# A nanobody against a Bacteroidales DUF4878 protein

Our starting design is a nanobody modelled against a largely helical patch of a DUF4878 domain-containing protein from Bacteroidales.

Target: MKNIASWKLILLGVMASACGGNMEKEYEQAKLTAEGFSAAFFNMDFDRAASFCAPESYPWIRFKASNITEKDLEVYNREQRLAESELDDLTFRNDSTAVAVCNLSHVLLTDSLERQATMAQEMTFRIPLIKRDGKWLVKMEGPLQSVK

Starting design: QVQLVESGGGSVQAGGSLRLSCVASGDTSSIEIYGWFRQAPGKEREGVAALNTGSGSTYYADSVKGRFTVSLDNAKNTVYLQMNSLKPEDTALYYCAATVPPPGSSSLSDFKNYWGQGTQVTVSA

In silico complex, binder last:
Amino acid sequence: MKNIASWKLILLGVMASACGGNMEKEYEQAKLTAEGFSAAFFNMDFDRAASFCAPESYPWIRFKASNITEKDLEVYNREQRLAESELDDLTFRNDSTAVAVCNLSHVLLTDSLERQATMAQEMTFRIPLIKRDGKWLVKMEGPLQSVK
Amino acid sequence: QVQLVESGGGSVQAGGSLRLSCVASGDTSSIEIYGWFRQAPGKEREGVAALNTGSGSTYYADSVKGRFTVSLDNAKNTVYLQMNSLKPEDTALYYCAATVPPPGSSSLSDFKNYWGQGTQVTVSA
Repeated sequence: MKNIASWKLILLGVMASACGGNMEKEYEQAKLTAEGFSAAFFNMDFDRAASFCAPESYPWIRFKASNITEKDLEVYNREQRLAESELDDLTFRNDSTAVAVCNLSHVLLTDSLERQATMAQEMTFRIPLIKRDGKWLVKMEGPLQSVK
Repeated sequence: QVQLVESGGGSVQAGGSLRLSCVASGDTSSIEIYGWFRQAPGKEREGVAALNTGSGSTYYADSVKGRFTVSLDNAKNTVYLQMNSLKPEDTALYYCAATVPPPGSSSLSDFKNYWGQGTQVTVSA
């Protein structure tokens, strides 16, 4: 009775502490990666955005940069407010892949058919993540996808 | 250096189809992404479709999803834009673009885009 209860309590304590600590550390690192990347990306700080990324993302970052016009920058600079990112959801698909959903404020929209850039108050984006060498990185497989 | 030449533009009635071609020459092995852009009179240039040459991943603007298809023939260094169910609002000058990373640079804000001359697409009601 005493040994069985002690074994269960020790296992639960060790598992909860170890699993909780490692999972919390992974969650926090993935969260900071997704929020840091998306804030940098939507403020057009592409070198900083890339610092959160696996190299497969680099062509898509350059593609985004190539879509920004001088008129887009005029709209962005006129607003004088930075995009801010907050994690809404983080789903671990398996040991090495995850998807973050980030809510972005003050986002410049350039994807309209009329091609007049506007500032959206809030938009939500899916941020694909991959784990490499124990670290969660953004792995873009195309332009970022908005979520309704 | 990369050179891009578009062809296949023309006039078509709404509901019709056109296939644009973009032949790349020069240092084509350095191309990361082929893109199709369009610019209607009095409007900003907008991205329409893109293809990553390494992964094969594609992108489409919402306005063309399900109607346009981008594809690449590596053997011919030719990227295509198949345009189906054309609408008058698709009328524009269509450009092919190629994105190439700068040699030896680590900055992602340094990029090279190469552009074709454009091909006119006109869709009448």

Everything said here about structure and binding comes from computation, not measurement. Residues are numbered sequentially along each chain, not by an antibody scheme.

The binder's CDR3 loop lies across the target's Asp47, Arg62 and Ser66. Binder Ile33, Phe37 and Ala50 together cover target Trp60 and Phe63, and binder Glu32 forms a salt bridge with target Arg62. Each new design modifies the working design, the best so far, and is compared with it.

## The rim of the interface

Should we prioritize P101T? Result: no, predicted binding falls. Binder Pro101 in CDR3 only grazes target Arg62, yet with threonine the model cannot place the binder reliably. Proline may matter by stiffening the loop.

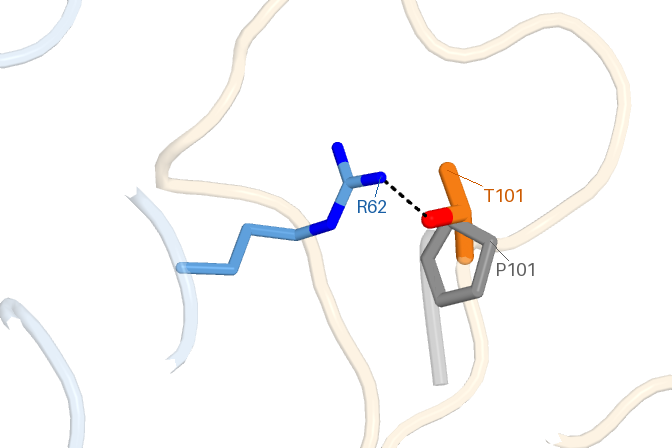
P101T near target Arg62, with the old side chain in gray, the new one in orange and target residues in blue. Throughout, dashed lines are the polar contacts of just the one model drawn; the text follows the consensus of the predictions, so the two can differ.

Does the binder attach better after S57Y? Result: no, it is predicted to attach less well. Binder Ser57 in CDR2 has no lasting target contact, and tyrosine leaves the binding position uncertain, so contacts offer no explanation.

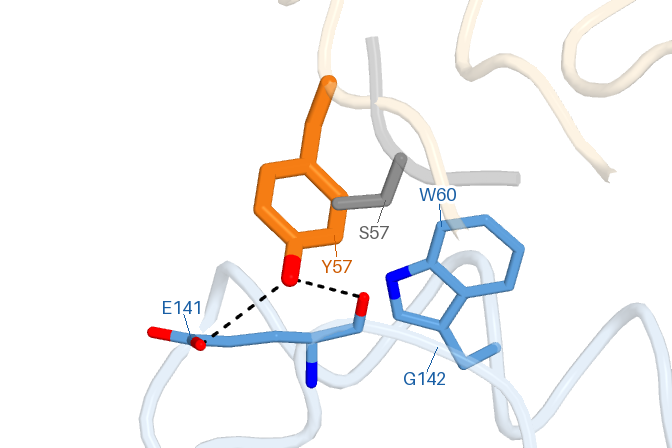
S57Y with target Trp60, Glu141 and Gly142.

How does P101L look? Result: poor, as predicted binding deteriorates. Leucine, like threonine, gives no dependable placement near target Arg62. Polar and oily replacements both lose, which fits a role for proline's ring.

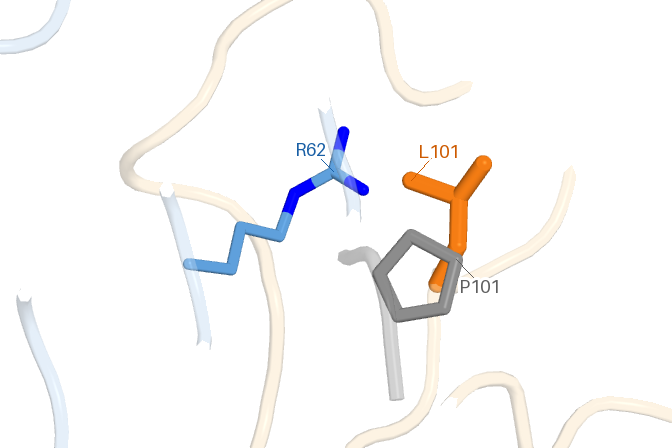
P101L near target Arg62, with the variant overlaid on the earlier design's pose.

Is S109D worth prioritizing? Result: no, computed binding drops. Binder Ser109 brushes target Asp47, and with aspartate the placement becomes uncertain. Repulsion between the negative charges is a plausible cause.

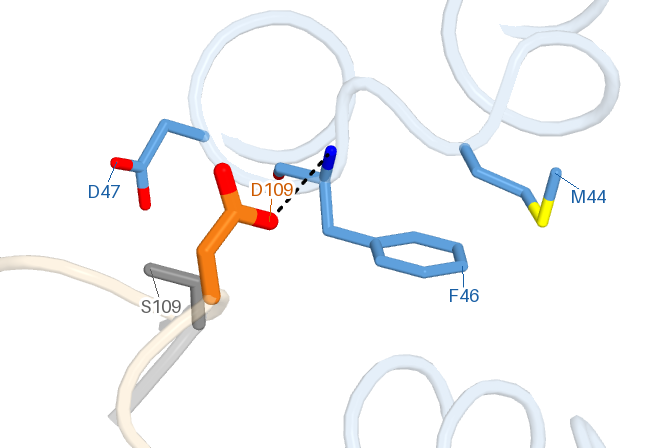
S109D with target Met44, Phe46 and Asp47.

## CDR3 against Arg62

Do T99V and L108V together help the binder attach? Result: yes, it is predicted to attach better. Binder Val99 rests on target Arg62 as threonine did, with a methyl replacing the hydroxyl. Binder Val108 keeps leucine's contacts with target Asp47, Ala50, Tyr58, Ile61 and Arg62, and adds target Phe46 and a backbone hydrogen bond to Arg62.

The compact valine may let the loop sit closer, but neither change can be credited alone. Both enter the working design.

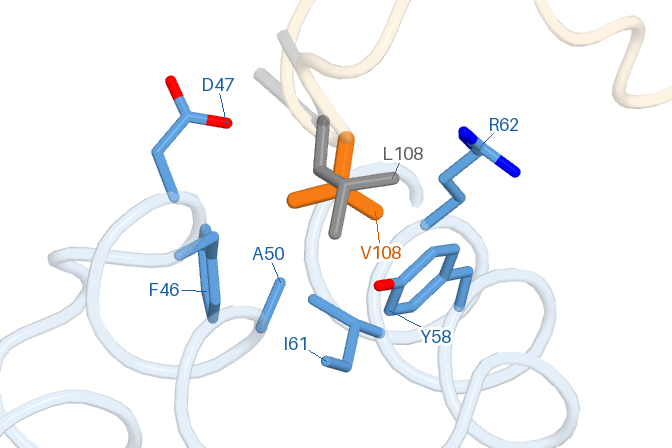
L108V among target Phe46, Asp47, Ala50, Tyr58, Ile61 and Arg62.

How does P102Y look? Result: promising, as predicted binding improves. Binder Pro102 skims target Arg62, while tyrosine makes no consistent contact. Hydrogen bonds elsewhere to target Asp47, Ser66 and Asn67 even disappear, so contacts do not explain the gain. Tyr102 is carried forward.

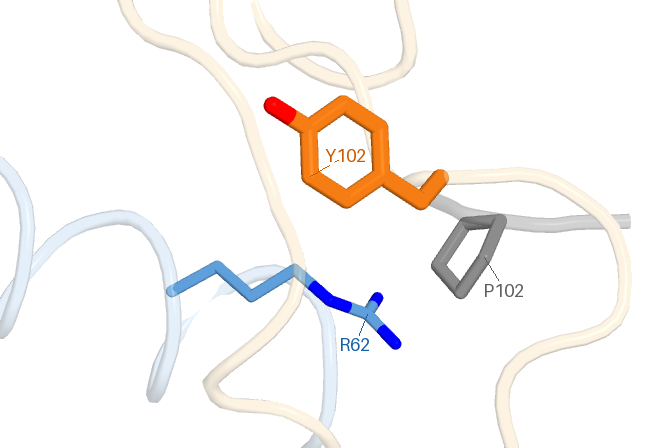
P102Y near target Arg62.

Should we prioritize V99A? Result: no, predicted binding falls sharply. Binder Val99 leans on target Arg62, and alanine loses that contact. Arginine's long carbon stem offers a surface for packing, and alanine is probably too short to reach it.

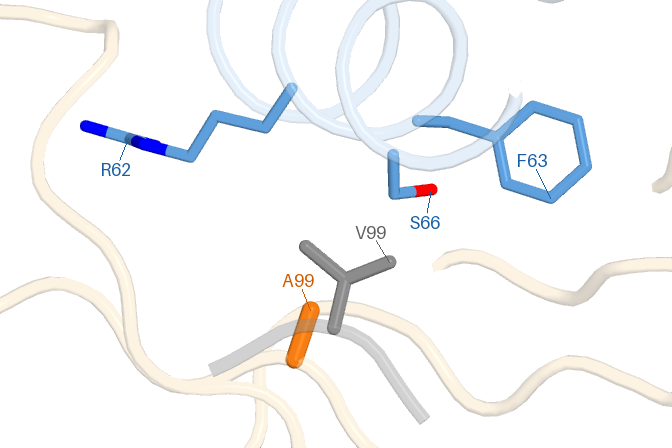
V99A with target Arg62, Phe63 and Ser66.

Does the binder attach better with V108F and F111Q? Result: no, it is predicted to attach much less well. Binder Phe108 touches the same residues as valine but loses the backbone hydrogen bond to target Arg62. Binder Gln111 keeps target Arg62 and Ser66 but gives up Ala65.

The whole binder shifts, drawing its Tyr59 toward target Glu141 and Gln145. Crowding at binder position 108, loss of the ring at 111, or both could be responsible.

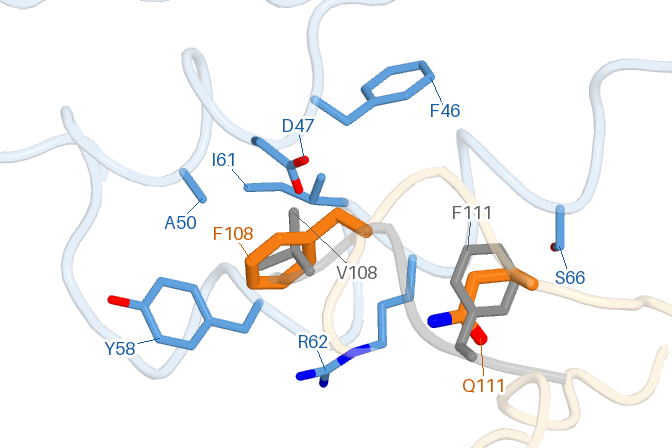
V108F and F111Q with target Phe46, Asp47, Ala50, Tyr58, Ile61, Arg62 and Ser66.

## CDR2 beside Trp60 and Phe63

How does A50S look? Result: poor, with weaker predicted binding. Binder Ser50 touches target Trp60 and Phe63 just as alanine does, while binder Tyr59 loses Trp60. These aromatic rings probably suit a methyl better than a hydroxyl that needs a polar partner.

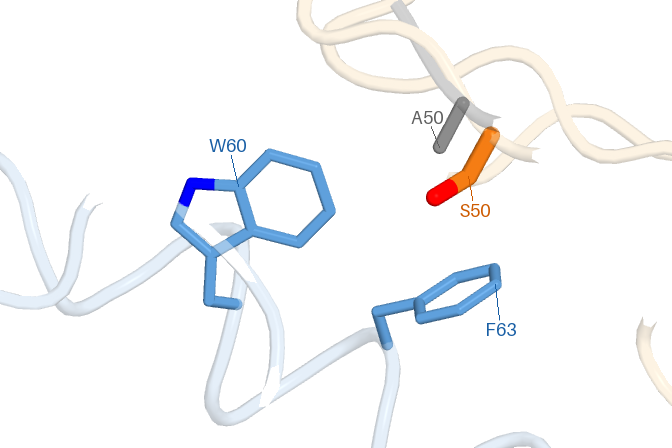
A50S against target Trp60 and Phe63.

Should N52F be a priority? Result: no, predicted binding falls. Binder Asn52 touches target Trp60, and phenylalanine extends to Pro59 and Phe63 as well. However, binder Ile33 loses target Trp60 and binder Phe37 loses target Asn67, suggesting that the bulky ring disturbs its neighbors.

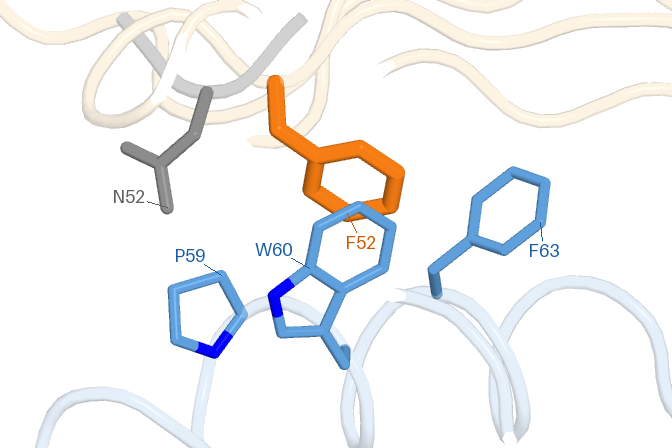
N52F against target Pro59, Trp60 and Phe63.

## Around Ser66, Trp60 and Asp47

Does N113K help the binder attach? Result: yes, it is predicted to attach far better. In the working design, binder Asn113 in CDR3 only brushes target Ser66. Lysine lies against Ser66 and hydrogen bonds to its side chain, its backbone and neighboring Asn67. A long, flexible hydrogen bond donor seems well suited to this polar spot. Lys113 joins the working design.

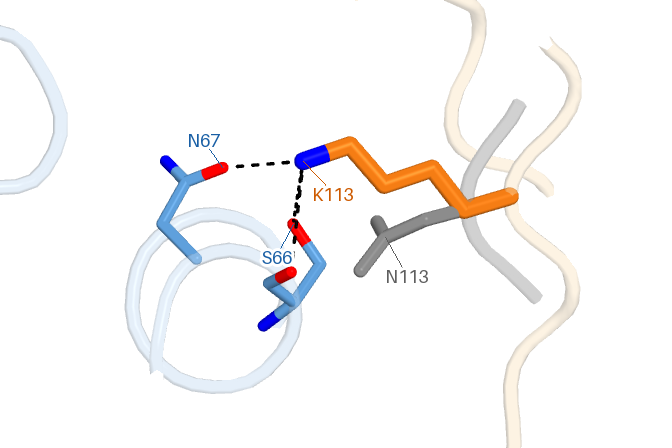
N113K with target Ser66 and Asn67.

How does I33V look? Result: unremarkable, with predicted binding about the same. In CDR1, binder Val33 keeps isoleucine's contacts with target Pro59 and Phe63 but loses Trp60, which appears dispensable here. The working design keeps isoleucine.

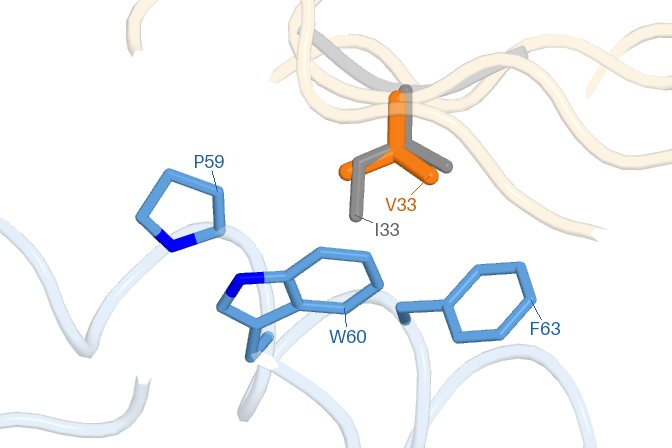
I33V with target Pro59, Trp60 and Phe63.

Should we prioritize N52S? Result: there is no particular reason to, as predicted binding hardly moves. Binder Ser52 touches target Trp60 as asparagine does, so a small polar residue seems sufficient. Asparagine stays.

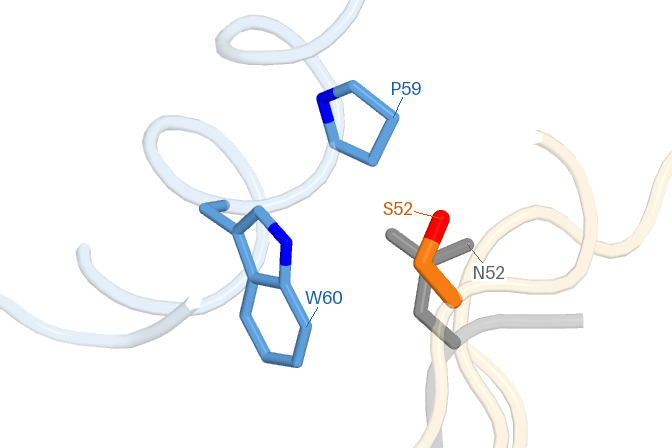
N52S with target Pro59 and Trp60.

Does the binder attach better after S107A? Result: no, the prediction is about as before. Alanine removes binder Ser107's hydrogen bond to target Asp47. The backbone of binder Ser109 now bonds to Asp47, perhaps compensating. The change is not kept.

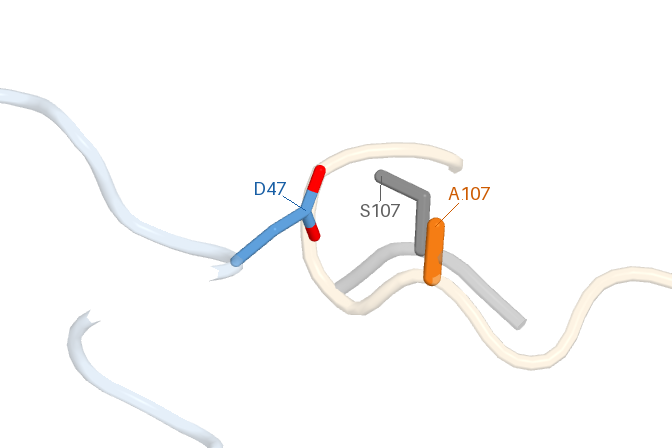
S107A beside target Asp47.

How do I33V and S106T look together? Result: unremarkable, with similar predicted binding. Binder Val33 again lets go of target Trp60, and binder Thr106 loses serine's faint contact with target Asp47. Since I33V alone is neutral, S106T seems to matter little. Neither is kept.

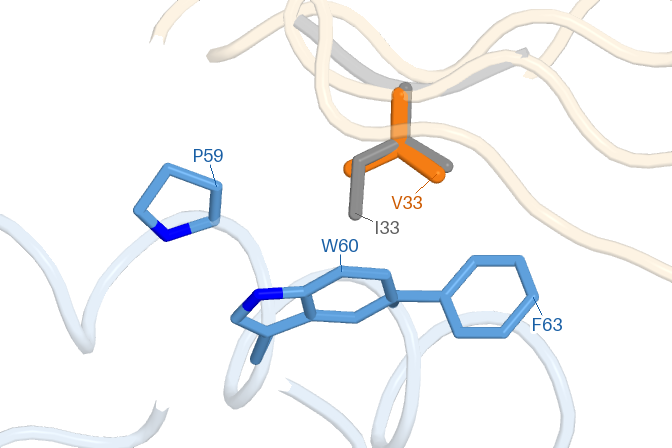
I33V beside target Pro59, Trp60 and Phe63.

Should we prioritize V99N with S107Y? Result: no, predicted binding falls. Binder Asn99 trades valine's contact with target Arg62 for a hydrogen bond to target Ser66. Binder Tyr107 rests against target Asp47 without serine's hydrogen bond. Losing Arg62 echoes V99A, though the tyrosine may share the cost.

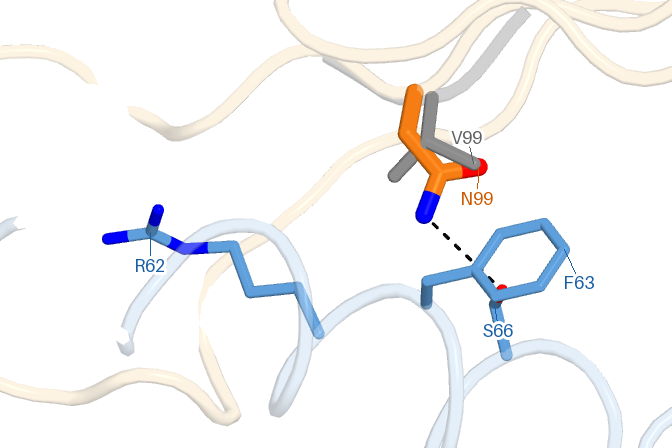
V99N with target Arg62, Phe63 and Ser66.

Do N52H and F111A help the binder attach? Result: no, it is predicted to attach less well. Binder His52 adds target Pro59 to asparagine's contact with Trp60. Binder Ala111 keeps target Arg62 but loses Ala65 and Ser66, and binder Val108 slips from target Phe46, Asp47 and Ile61. The missing phenyl ring may loosen CDR3, but histidine could also contribute, given the result with N52F.

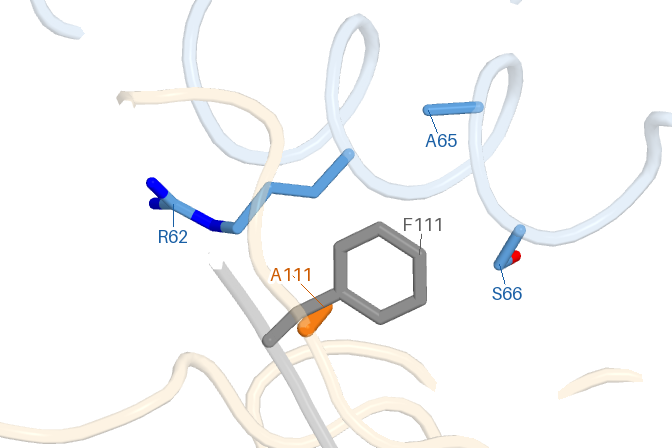
F111A with target Arg62, Ala65 and Ser66.

## What this target wants

The best design carries T99V, P102Y, L108V and N113K. It has a confidently modelled interface and is predicted to bind far better than the start.

Final design: QVQLVESGGGSVQAGGSLRLSCVASGDTSSIEIYGWFRQAPGKEREGVAALNTGSGSTYYADSVKGRFTVSLDNAKNTVYLQMNSLKPEDTALYYCAAVVPYPGSSSVSDFKKYWGQGTQVTVSA

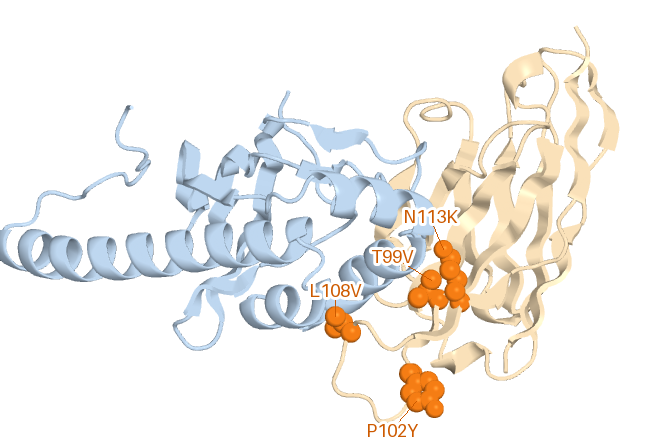
The final complex, with the target in pale blue, the binder in pale orange and side chains that differ from the start as orange spheres.

The predictions favor a CDR3 that fits closely around target Arg62. On the binder, that means valine at 99 to reach the arginine, a compact hydrophobic residue at 108 and proline at 101. Phe111 looks worth keeping, though it is never changed alone. Lysine at 113, bonding to target Ser66 and Asn67, gives the largest predicted gain, and tyrosine at 102 helps for unclear reasons.

Against target Trp60 and Phe63, the predictions favor binder alanine at 50, a small polar residue at 52 and isoleucine or valine at 33. The salt bridge from binder Glu32 to target Arg62 is present in both the starting and final designs but is untested.

They argue against shrinking binder position 99, a hydroxyl at 50, a bulky ring at 52 or 57, and a negative charge at 109 beside target Asp47.